Designing a nanobody against an Arthrobacter DUF4166 protein

The target, a DUF4166 domain-containing protein from Arthrobacter: MSGIYREVLGSAFDRLRPELRDYFSLPVGAVGTGTGTFARAGCPRPALRPLMRAVPLRGAFFGDYGEQVPFSIENRAHRDAAGRPALTAVRTFRFPSATRIFEDTTTLVAPGRLQDALGTGRRLVTGLALSPRADGALVMDSFGAALHLGPVRVPLPGPVGASARVVQWWDAASGRFRISAEVRQRQLGTVFVYDGAFDYAVG

The starting binder, a 117-residue nanobody: QLQLVESGGGLVQAGGSLRLSCTASGSYKALGWFRQGPGKEREFVAYIFRSSDDTYYADSVKGRFTISRDNAKNTLYLQMNSLKSEDTAVYYCAAIRSLGDILIFVWGKGTRVTVSS

Here is the predicted structure of the unmutated complex.
């Protein structure tokens, strides 16, 4: 089966750079791994870090911040318990004083529909919209956030929710993948970022 | 259940001072002040933790504004000194709570502060 990203993008998938098409075509059962460095990672506004530490989303957002932060990524393509194709990503951030994990599972929950579940318990759930950029990058935008508490779904409307934009591209000059992510809470502004470069291999 | 009532806004000349008040009752992790200037997004100003009285400020107001609270009266204060025209905004009191692993904000109606040059 084609990957979940091709299923949603359809023919637009072919507008991505070849290197990104390979990255986003991890077959079910396969594992991709990468290492790199984030130029910035974490909560960039010092005054907000104590809030983020007080109410952490375990396995996702945290109150640390650093520059030139080493990281690794592991992507596992799989099927969930309902047989739906999914990709689980685990990013490990290696700050000088702590190691932090950012993990999520992106699932094809219906034709043309991606859902992203963040954190160790996968309790923060969003829709995910994909669009190719003219230079062959992939732009991913979150929407419709909700908190899942067991079987109960609590929608998080715009004033109380947060949204993310993630851009992935191929940097031909360096021969590396690049990623830039920004999470904004409407009232607080930017609460979380990571941007950097990495090498990646399947298998 | 959680209610927030602001007061103290008004017109003041640049260099002047104002003190905002917010009565807040109920359960929260922190109380804070936010502001929204003309044509701008709402921005963080200052907050104080319930448990520790630790205070935190946006860079643009640090040294000029002081947040404090009176637990007996359930009242949050923002002392604003050395006011500048760029401080003109509607100021909102907010309670910062958790729902599971995320932050939730409960907002007051706001009080208008106008700083004339």
């Amino acid at each position: 089966m084609s990957g979940i990203y091709r299923e949603v993008l359809g023919s637009a998938f072919d507008r991505l750079r070849p290197e990104l098409r390979d990255y986003f075509s991890l077959p079910v059962g396969a594992v991709g791994t990468g290492t790199g460095t984030f130029a910035r990672a974490g909560c960039p506004r010092p005054a907000l870090r104590p809030l983020m530490r007080a109410v952490p989303l375990r396995g996702a957002f945290f109150g640390d911040y650093g520059e030139q932060v080493p990281f690794s990524i592991e992507n596992r393509a799989h099927r969930d318990a309902a047989g739906r194709p999914a990709l689980t990503a685990v990013r490990t951030f290696r700050f000088p004083s702590a190691t932090r994990i950012f993990e999520d599972t992106t699932t094809l929950v219906a034709p043309g529909r991606l859902q992203d579940a963040l954190g160790t318990g996968r309790r923060l759930v969003t829709g995910l919209a994909l669009s190719p950029r003219a230079d062959g990058a992939l732009v991913m935008d979150s929407f419709g956030a909700a908190l899942h508490l067991g079987p109960v779904r609590v929608p998080l409307p715009g004033p109380v929710g947060a949204s993310a934009r993630v851009v992935q591209w191929w940097d031909a000059a360096s021969g590396r993948f690049r990623i830039s992510a920004e999470v904004r809470q409407r009232q607080l502004g930017t609460v979380f970022v990571y941007d950097g470069a990495f090498d990646y291999a399947v298998g | 259940q959680l209610q927030l009532v602001e007061s103290g806004g008004g017109l003041v000349q640049a260099g002047g001072s104002l003190r905002l008040s917010c009565t807040a009752s109920g359960s929260y992790k922190a109380l804070g002040w936010f502001r929204q200037g003309p044509g701008k997004e709402r921005e963080f100003v200052a907050y104080i933790f319930r448990s520790s009285d630790d205070t935190y400020y946006a860079d643009s107001v640090k040294g000029r504004f002081t947040i404090s609270r009176d637990n007996a009266k359930n009242t949050l204060y923002l002392q604003m000194n050395s006011l500048k025209s760029e401080d003109t905004a509607v100021y909102y009191c907010a309670a910062i709570r958790s729902l599971g692993d995320i932050l939730i904000f409960v907002w007051g109606k706001g009080t208008r502060v106008t700083v004339s040059s």

The site is largely hydrophobic. It includes the target's helical residues A47, P50, L51 and A54, the following loop at V55 to L57, strand residue L147, and a patch formed by Q185, Q187 and L188. Numbering runs sequentially along each chain and follows no antibody scheme. All structures and binding effects here are computed, and none is measured. Each mutant is made from the best design so far, called the incumbent, and compared with it.

1. S98→N + L99→V + D101→G + I102→L: predicted to be favorable for binding. Binder position 101 gives up its packing against target L57 and a salt bridge to target R123, while the new L102 reaches target L147 as well as L156. Added hydrophobic contact may outweigh the lost charge pair, though no change is isolated. This mutant becomes the incumbent.

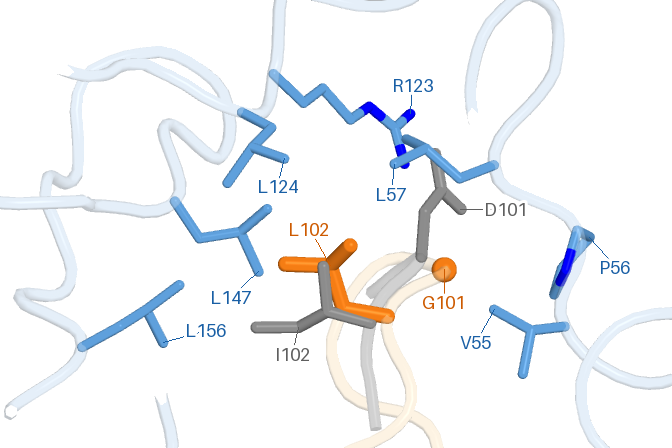
I102→L and D101→G near target L57, R123, L147 and L156, with old side chains gray, new ones orange and target residues blue. Only one of the repeated predictions is pictured each time, with dashes for its possible hydrogen bonds; the text goes by what most predictions agree on, which may be fewer bonds.

2. After A30→T + F49→L + V99→L + F105→Y, the binder is expected to show a large loss in affinity relative to the incumbent. No reliable bound arrangement emerges. In the incumbent, F49 covers target P50, L51 and A54, and F105 lies against target L188. Removing one ring and making the other more polar may both be costly.

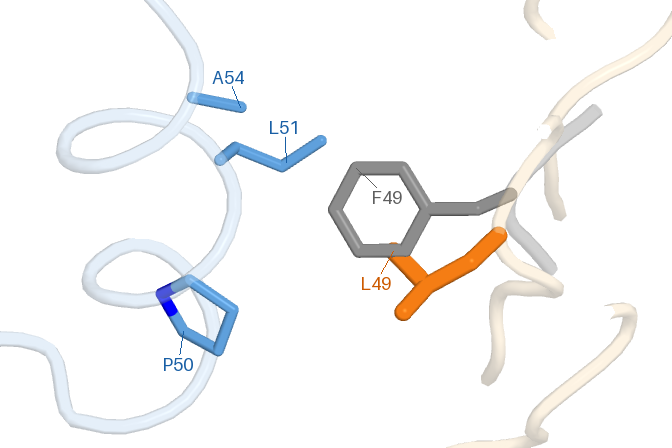
F49→L, overlaid on the incumbent's pose, beside target P50, L51 and A54.

3. With Y47→L + F49→L + N98→D + L102→Y, the binder is predicted to grip the target far worse. Its L47 cannot make the tyrosine's hydrogen bond to the backbone of target A47, and its L49 keeps target A54 but loses P50 and L51. New hydrogen bonds from binder Y102 to the target backbone at V160 and A162 apparently do not compensate.

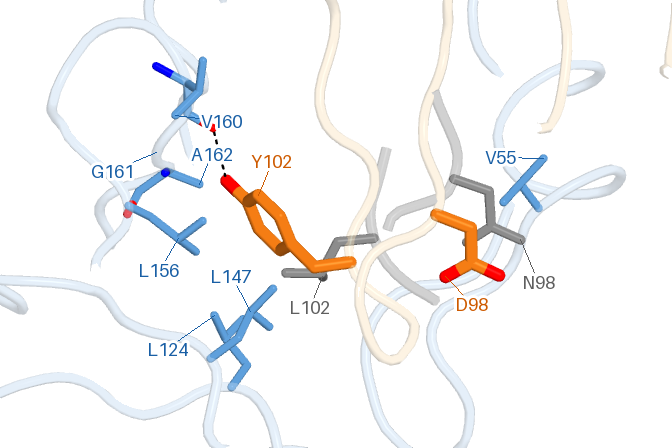
L102→Y and N98→D with target V55, L147, V160 and A162.

4. For F49→I + N98→S + G100→S + G101→P, modelled affinity decreases. The binder shifts, and its I49 has no lasting contact where the phenylalanine covered the target helix. Binder S100 gains a hydrogen bond to target R123, and P101 meets target L57 and L147. Losing the ring at 49 is again a plausible cause of the decline.

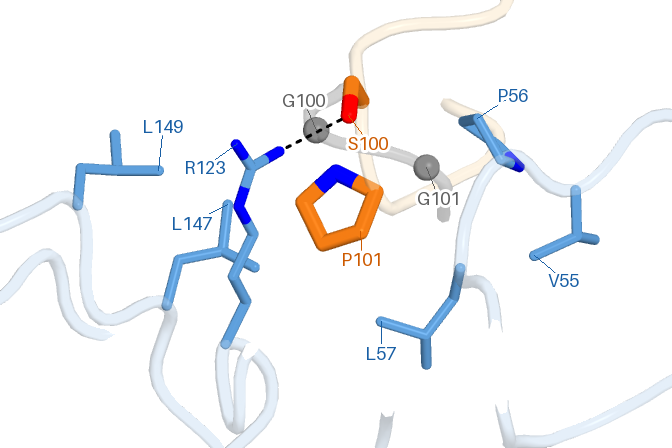
G101→P and G100→S with target P56, L57, R123 and L147.

5. Relative to the incumbent, Y47→W + F105→W greatly weakens the computed association. The binder can no longer be placed with confidence. Tryptophan lacks the hydroxyl with which binder Y47 presumably bonds to target A47, and the larger rings may fit poorly against target L51 and L188. Either change could be responsible.

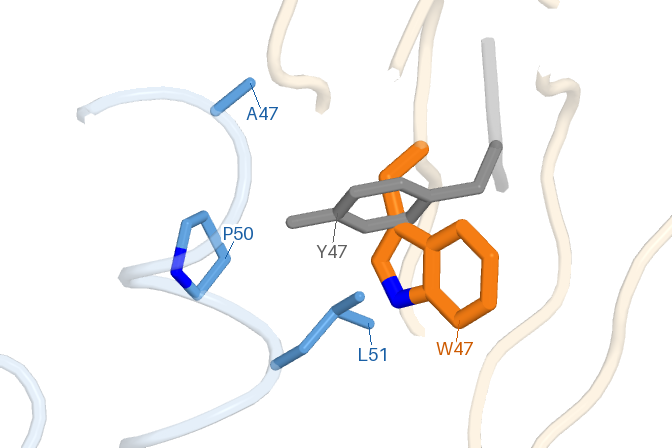
Y47→W beside target A47, P50 and L51.

6. The K29→L + L103→P mutant's affinity is estimated to be higher than the incumbent's. Binder L29 rests against target A54, which the lysine only grazed. Binder P103 keeps target V55 but lets go of L51 and M52. Leucine suits the nonpolar surface of alanine, and proline may stiffen the binder's loop, but their contributions cannot be separated. Both changes are carried forward.

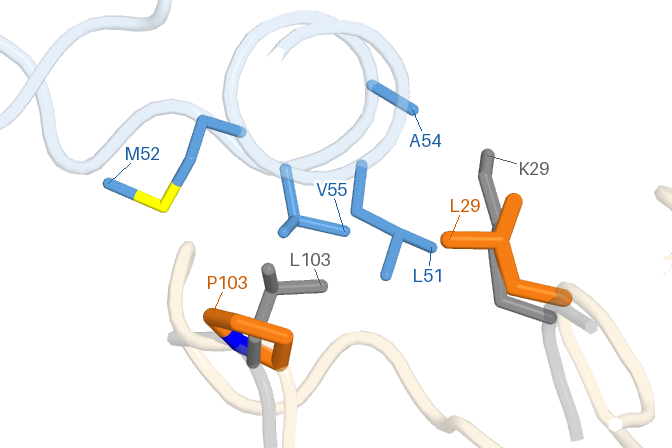
L103→P and K29→L with target L51, M52, A54 and V55.

7. Y47→P + I96→P + N98→Q + L102→I: strongly unfavorable in the prediction. There is no dependable complex to inspect. In the incumbent, Y47 and I96 both press against target L51. Prolines would remove the tyrosine's hydrogen bond and may distort the nanobody strands that present these side chains.

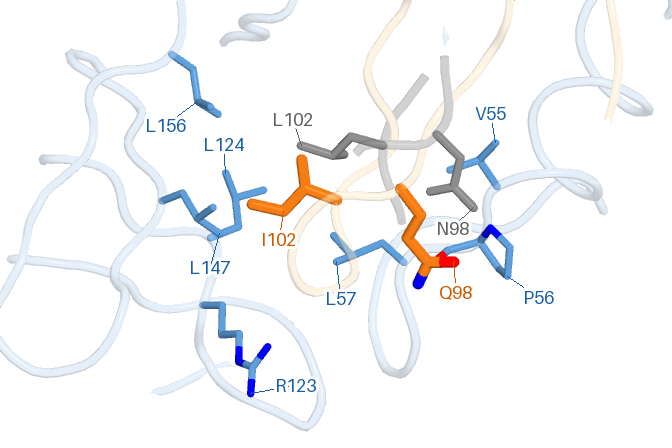
L102→I and N98→Q with target V55, L57 and L147.

8. After Y56→D + G100→A + G101→N + P103→G, the binder is expected to lose much of its affinity. Its position on the target becomes uncertain. Aspartate puts a charge where binder Y56 covered target P50. The other changes may reshape the loop in which binder G101 made a backbone hydrogen bond with target L57 and P103 met target V55.

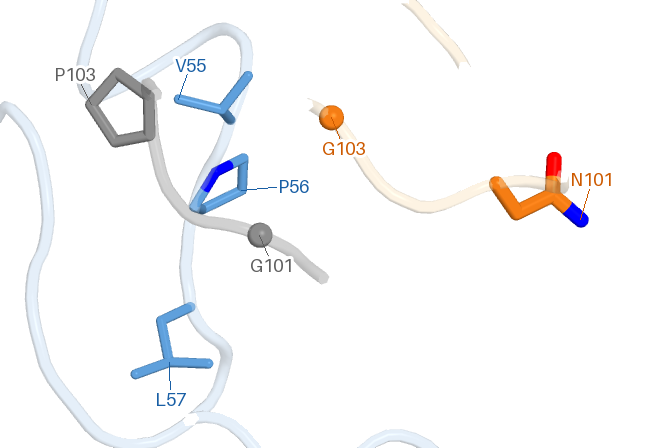
G101→N and P103→G, overlaid on the incumbent's pose, beside target V55, P56 and L57.

9. With D53→S + T55→G, the binder is predicted to grip the target better. Neither position touches the target consistently, before or after, so local contacts do not explain the gain. Elsewhere, binder F34 picks up target Q187, binder F44 picks up target L48, and binder E41 moves its salt bridge from target R184 to R186. The effect may be indirect. This mutant is the new incumbent.

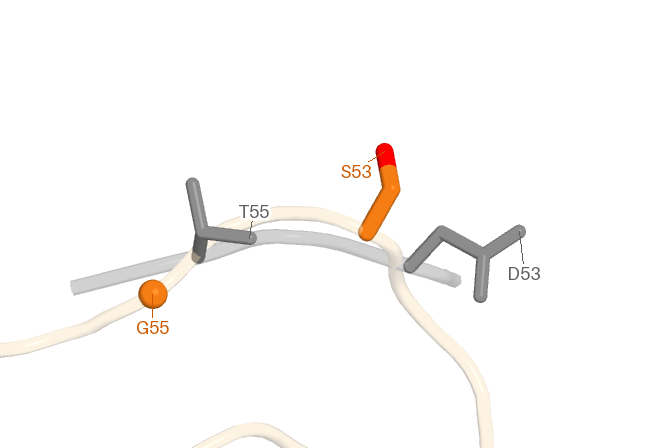
D53→S and T55→G, with no target residue near enough to draw.

10. For N98→A + V99→L + G101→E + P103→L, modelled affinity decreases. Binder E101 restores a salt bridge to target R123 and L103 regains target L51, while A98 only brushes target V55. Recovering contacts is evidently not enough. The cost may lie in looser packing at 98 or in a loop shape that depends on glycine and proline.

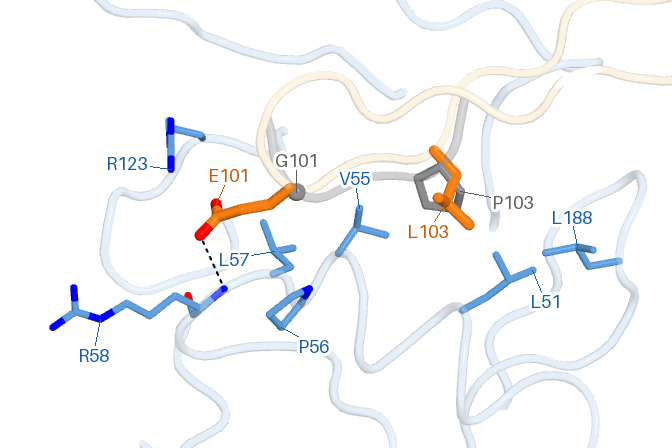
G101→E and P103→L with target L51, V55, L57 and R123.

11. Relative to the incumbent, F49→R + I96→E + L102→F + F105→R sharply weakens the predicted association. No trustworthy binding mode remains. Charged side chains replace binder residues that covered target P50, L51, A54 and L188. Burying charge against such nonpolar groups is expensive and probably contributes, while the effect of F102 is unknown.

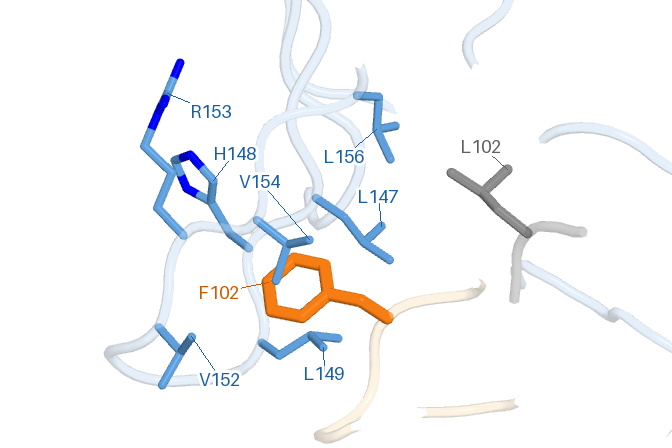
L102→F, overlaid on the incumbent's pose, near target L147, L149 and L156.

12. The N98→S + G101→E mutant's affinity is estimated to be lower than the incumbent's. Binder E101 lies against target L57, this time without a salt bridge, and S98 loosens the contact with target V55. Because binder V99 and P103 are intact, changing 98 and 101 together is enough to produce a predicted loss.

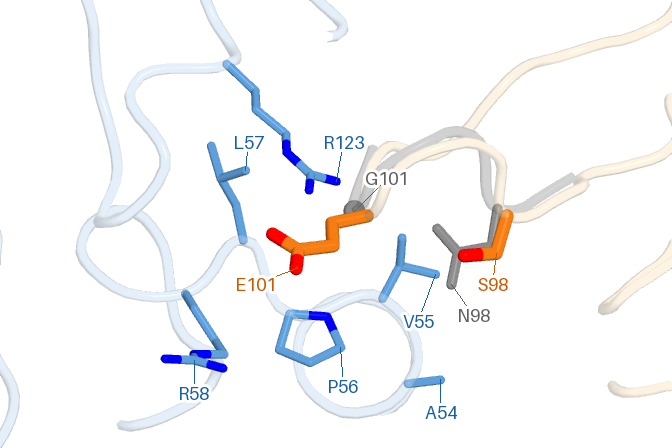
G101→E and N98→S with target V55, L57 and R123.

13. Y56→L + V99→Y: computed to be unfavorable. Binder L56 still meets target P50, and Y99 spreads over target L147, L149 and V154, where valine only skimmed L147. However, binder E41 loses its salt bridge to target R186, and binder F44 loses its backbone hydrogen bond to target Q187 and its contact with L188. Gains at one edge may come at the expense of another.

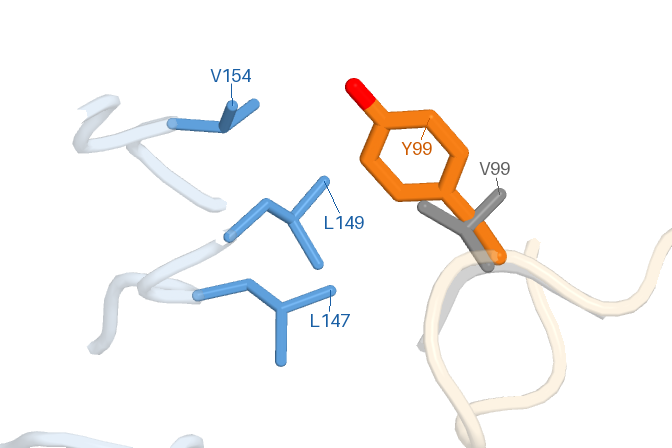
V99→Y with target L147, L149 and V154.

14. After Y47→F + L102→Y, the binder is expected to show a large loss in affinity. Its F47 still covers target L51 but makes no hydrogen bonds to the target backbone at A47 and L51. Contacts made by binder L29, E41 and F44 also disappear. As in mutant 3, binder Y102 bonds to target V160 and A162. The missing hydroxyl at 47 is a likely cause, but both mutants carry Y102, whose bulk could also unseat the binder.

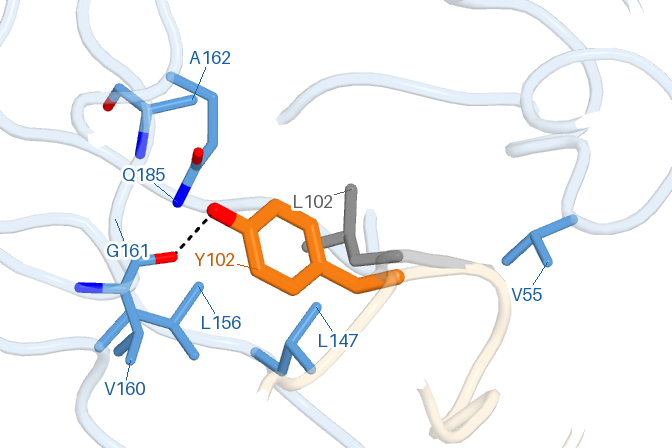
L102→Y with target L147, L156, V160 and A162.

15. With Y56→W + P103→Y, the binder is predicted to grip the target far worse. It finds no convincing placement. Larger side chains may crowd target P50 and V55, against which binder Y56 and P103 respectively sat, and losing proline may also loosen the loop.

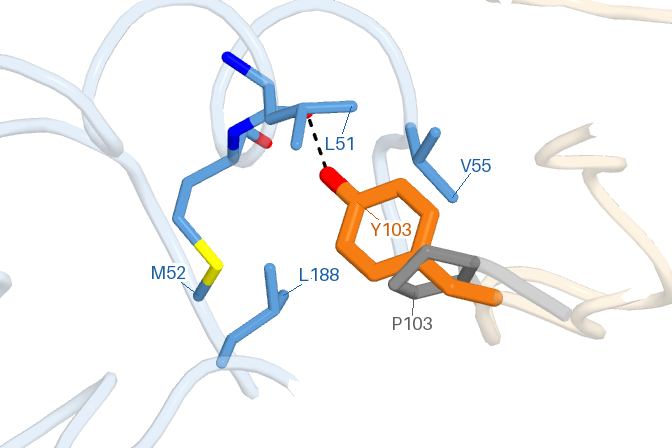
P103→Y with target L51, M52, V55 and L188.

The best design overall is mutant 9, which carries K29→L + D53→S + T55→G + S98→N + L99→V + D101→G + I102→L + L103→P. It is predicted to bind far better than the starting nanobody, and its interface is modelled with confidence.

Final sequence: QLQLVESGGGLVQAGGSLRLSCTASGSYLALGWFRQGPGKEREFVAYIFRSSSDGYYADSVKGRFTISRDNAKNTLYLQMNSLKSEDTAVYYCAAIRNVGGLPIFVWGKGTRVTVSS

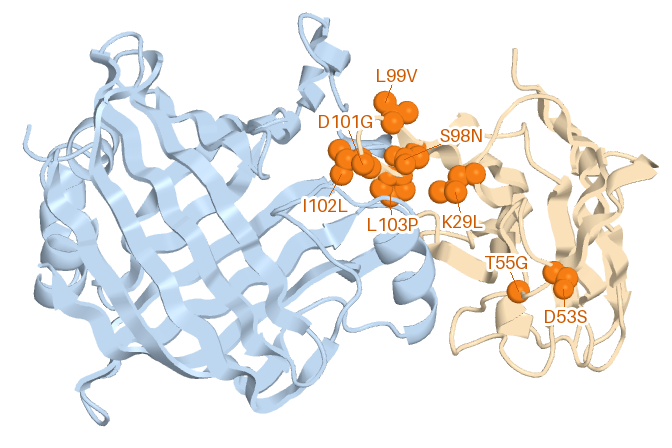
The final complex, with the target pale blue, the binder pale orange and side chains that differ from the start as orange spheres.

The predictions favor a binder that covers the target helix with uncharged, mostly aromatic side chains. Binder Y47 hydrogen-bonds to its backbone, while F49, Y56, I96 and L29 cover target P50, L51 and A54. Binder F34, F44, F105 and W107 hold the patch around target Q187 and L188, with binder E41 pairing with target R186. In the binder's long loop, the favored combination is N98 and P103 against target V55, glycines at 100 and 101, and L102 against target L124 and L147. The small residues S53 and G55 on the binder are favored as a pair, despite lacking stable target contacts.

Since every mutant combines changes, preferences at single positions remain inferences. With that limit, the predictions argue against replacing binder Y47 or F49, placing charges on the hydrophobic face, enlarging its aromatic residues to tryptophan, or gaining new loop contacts at the cost of established ones.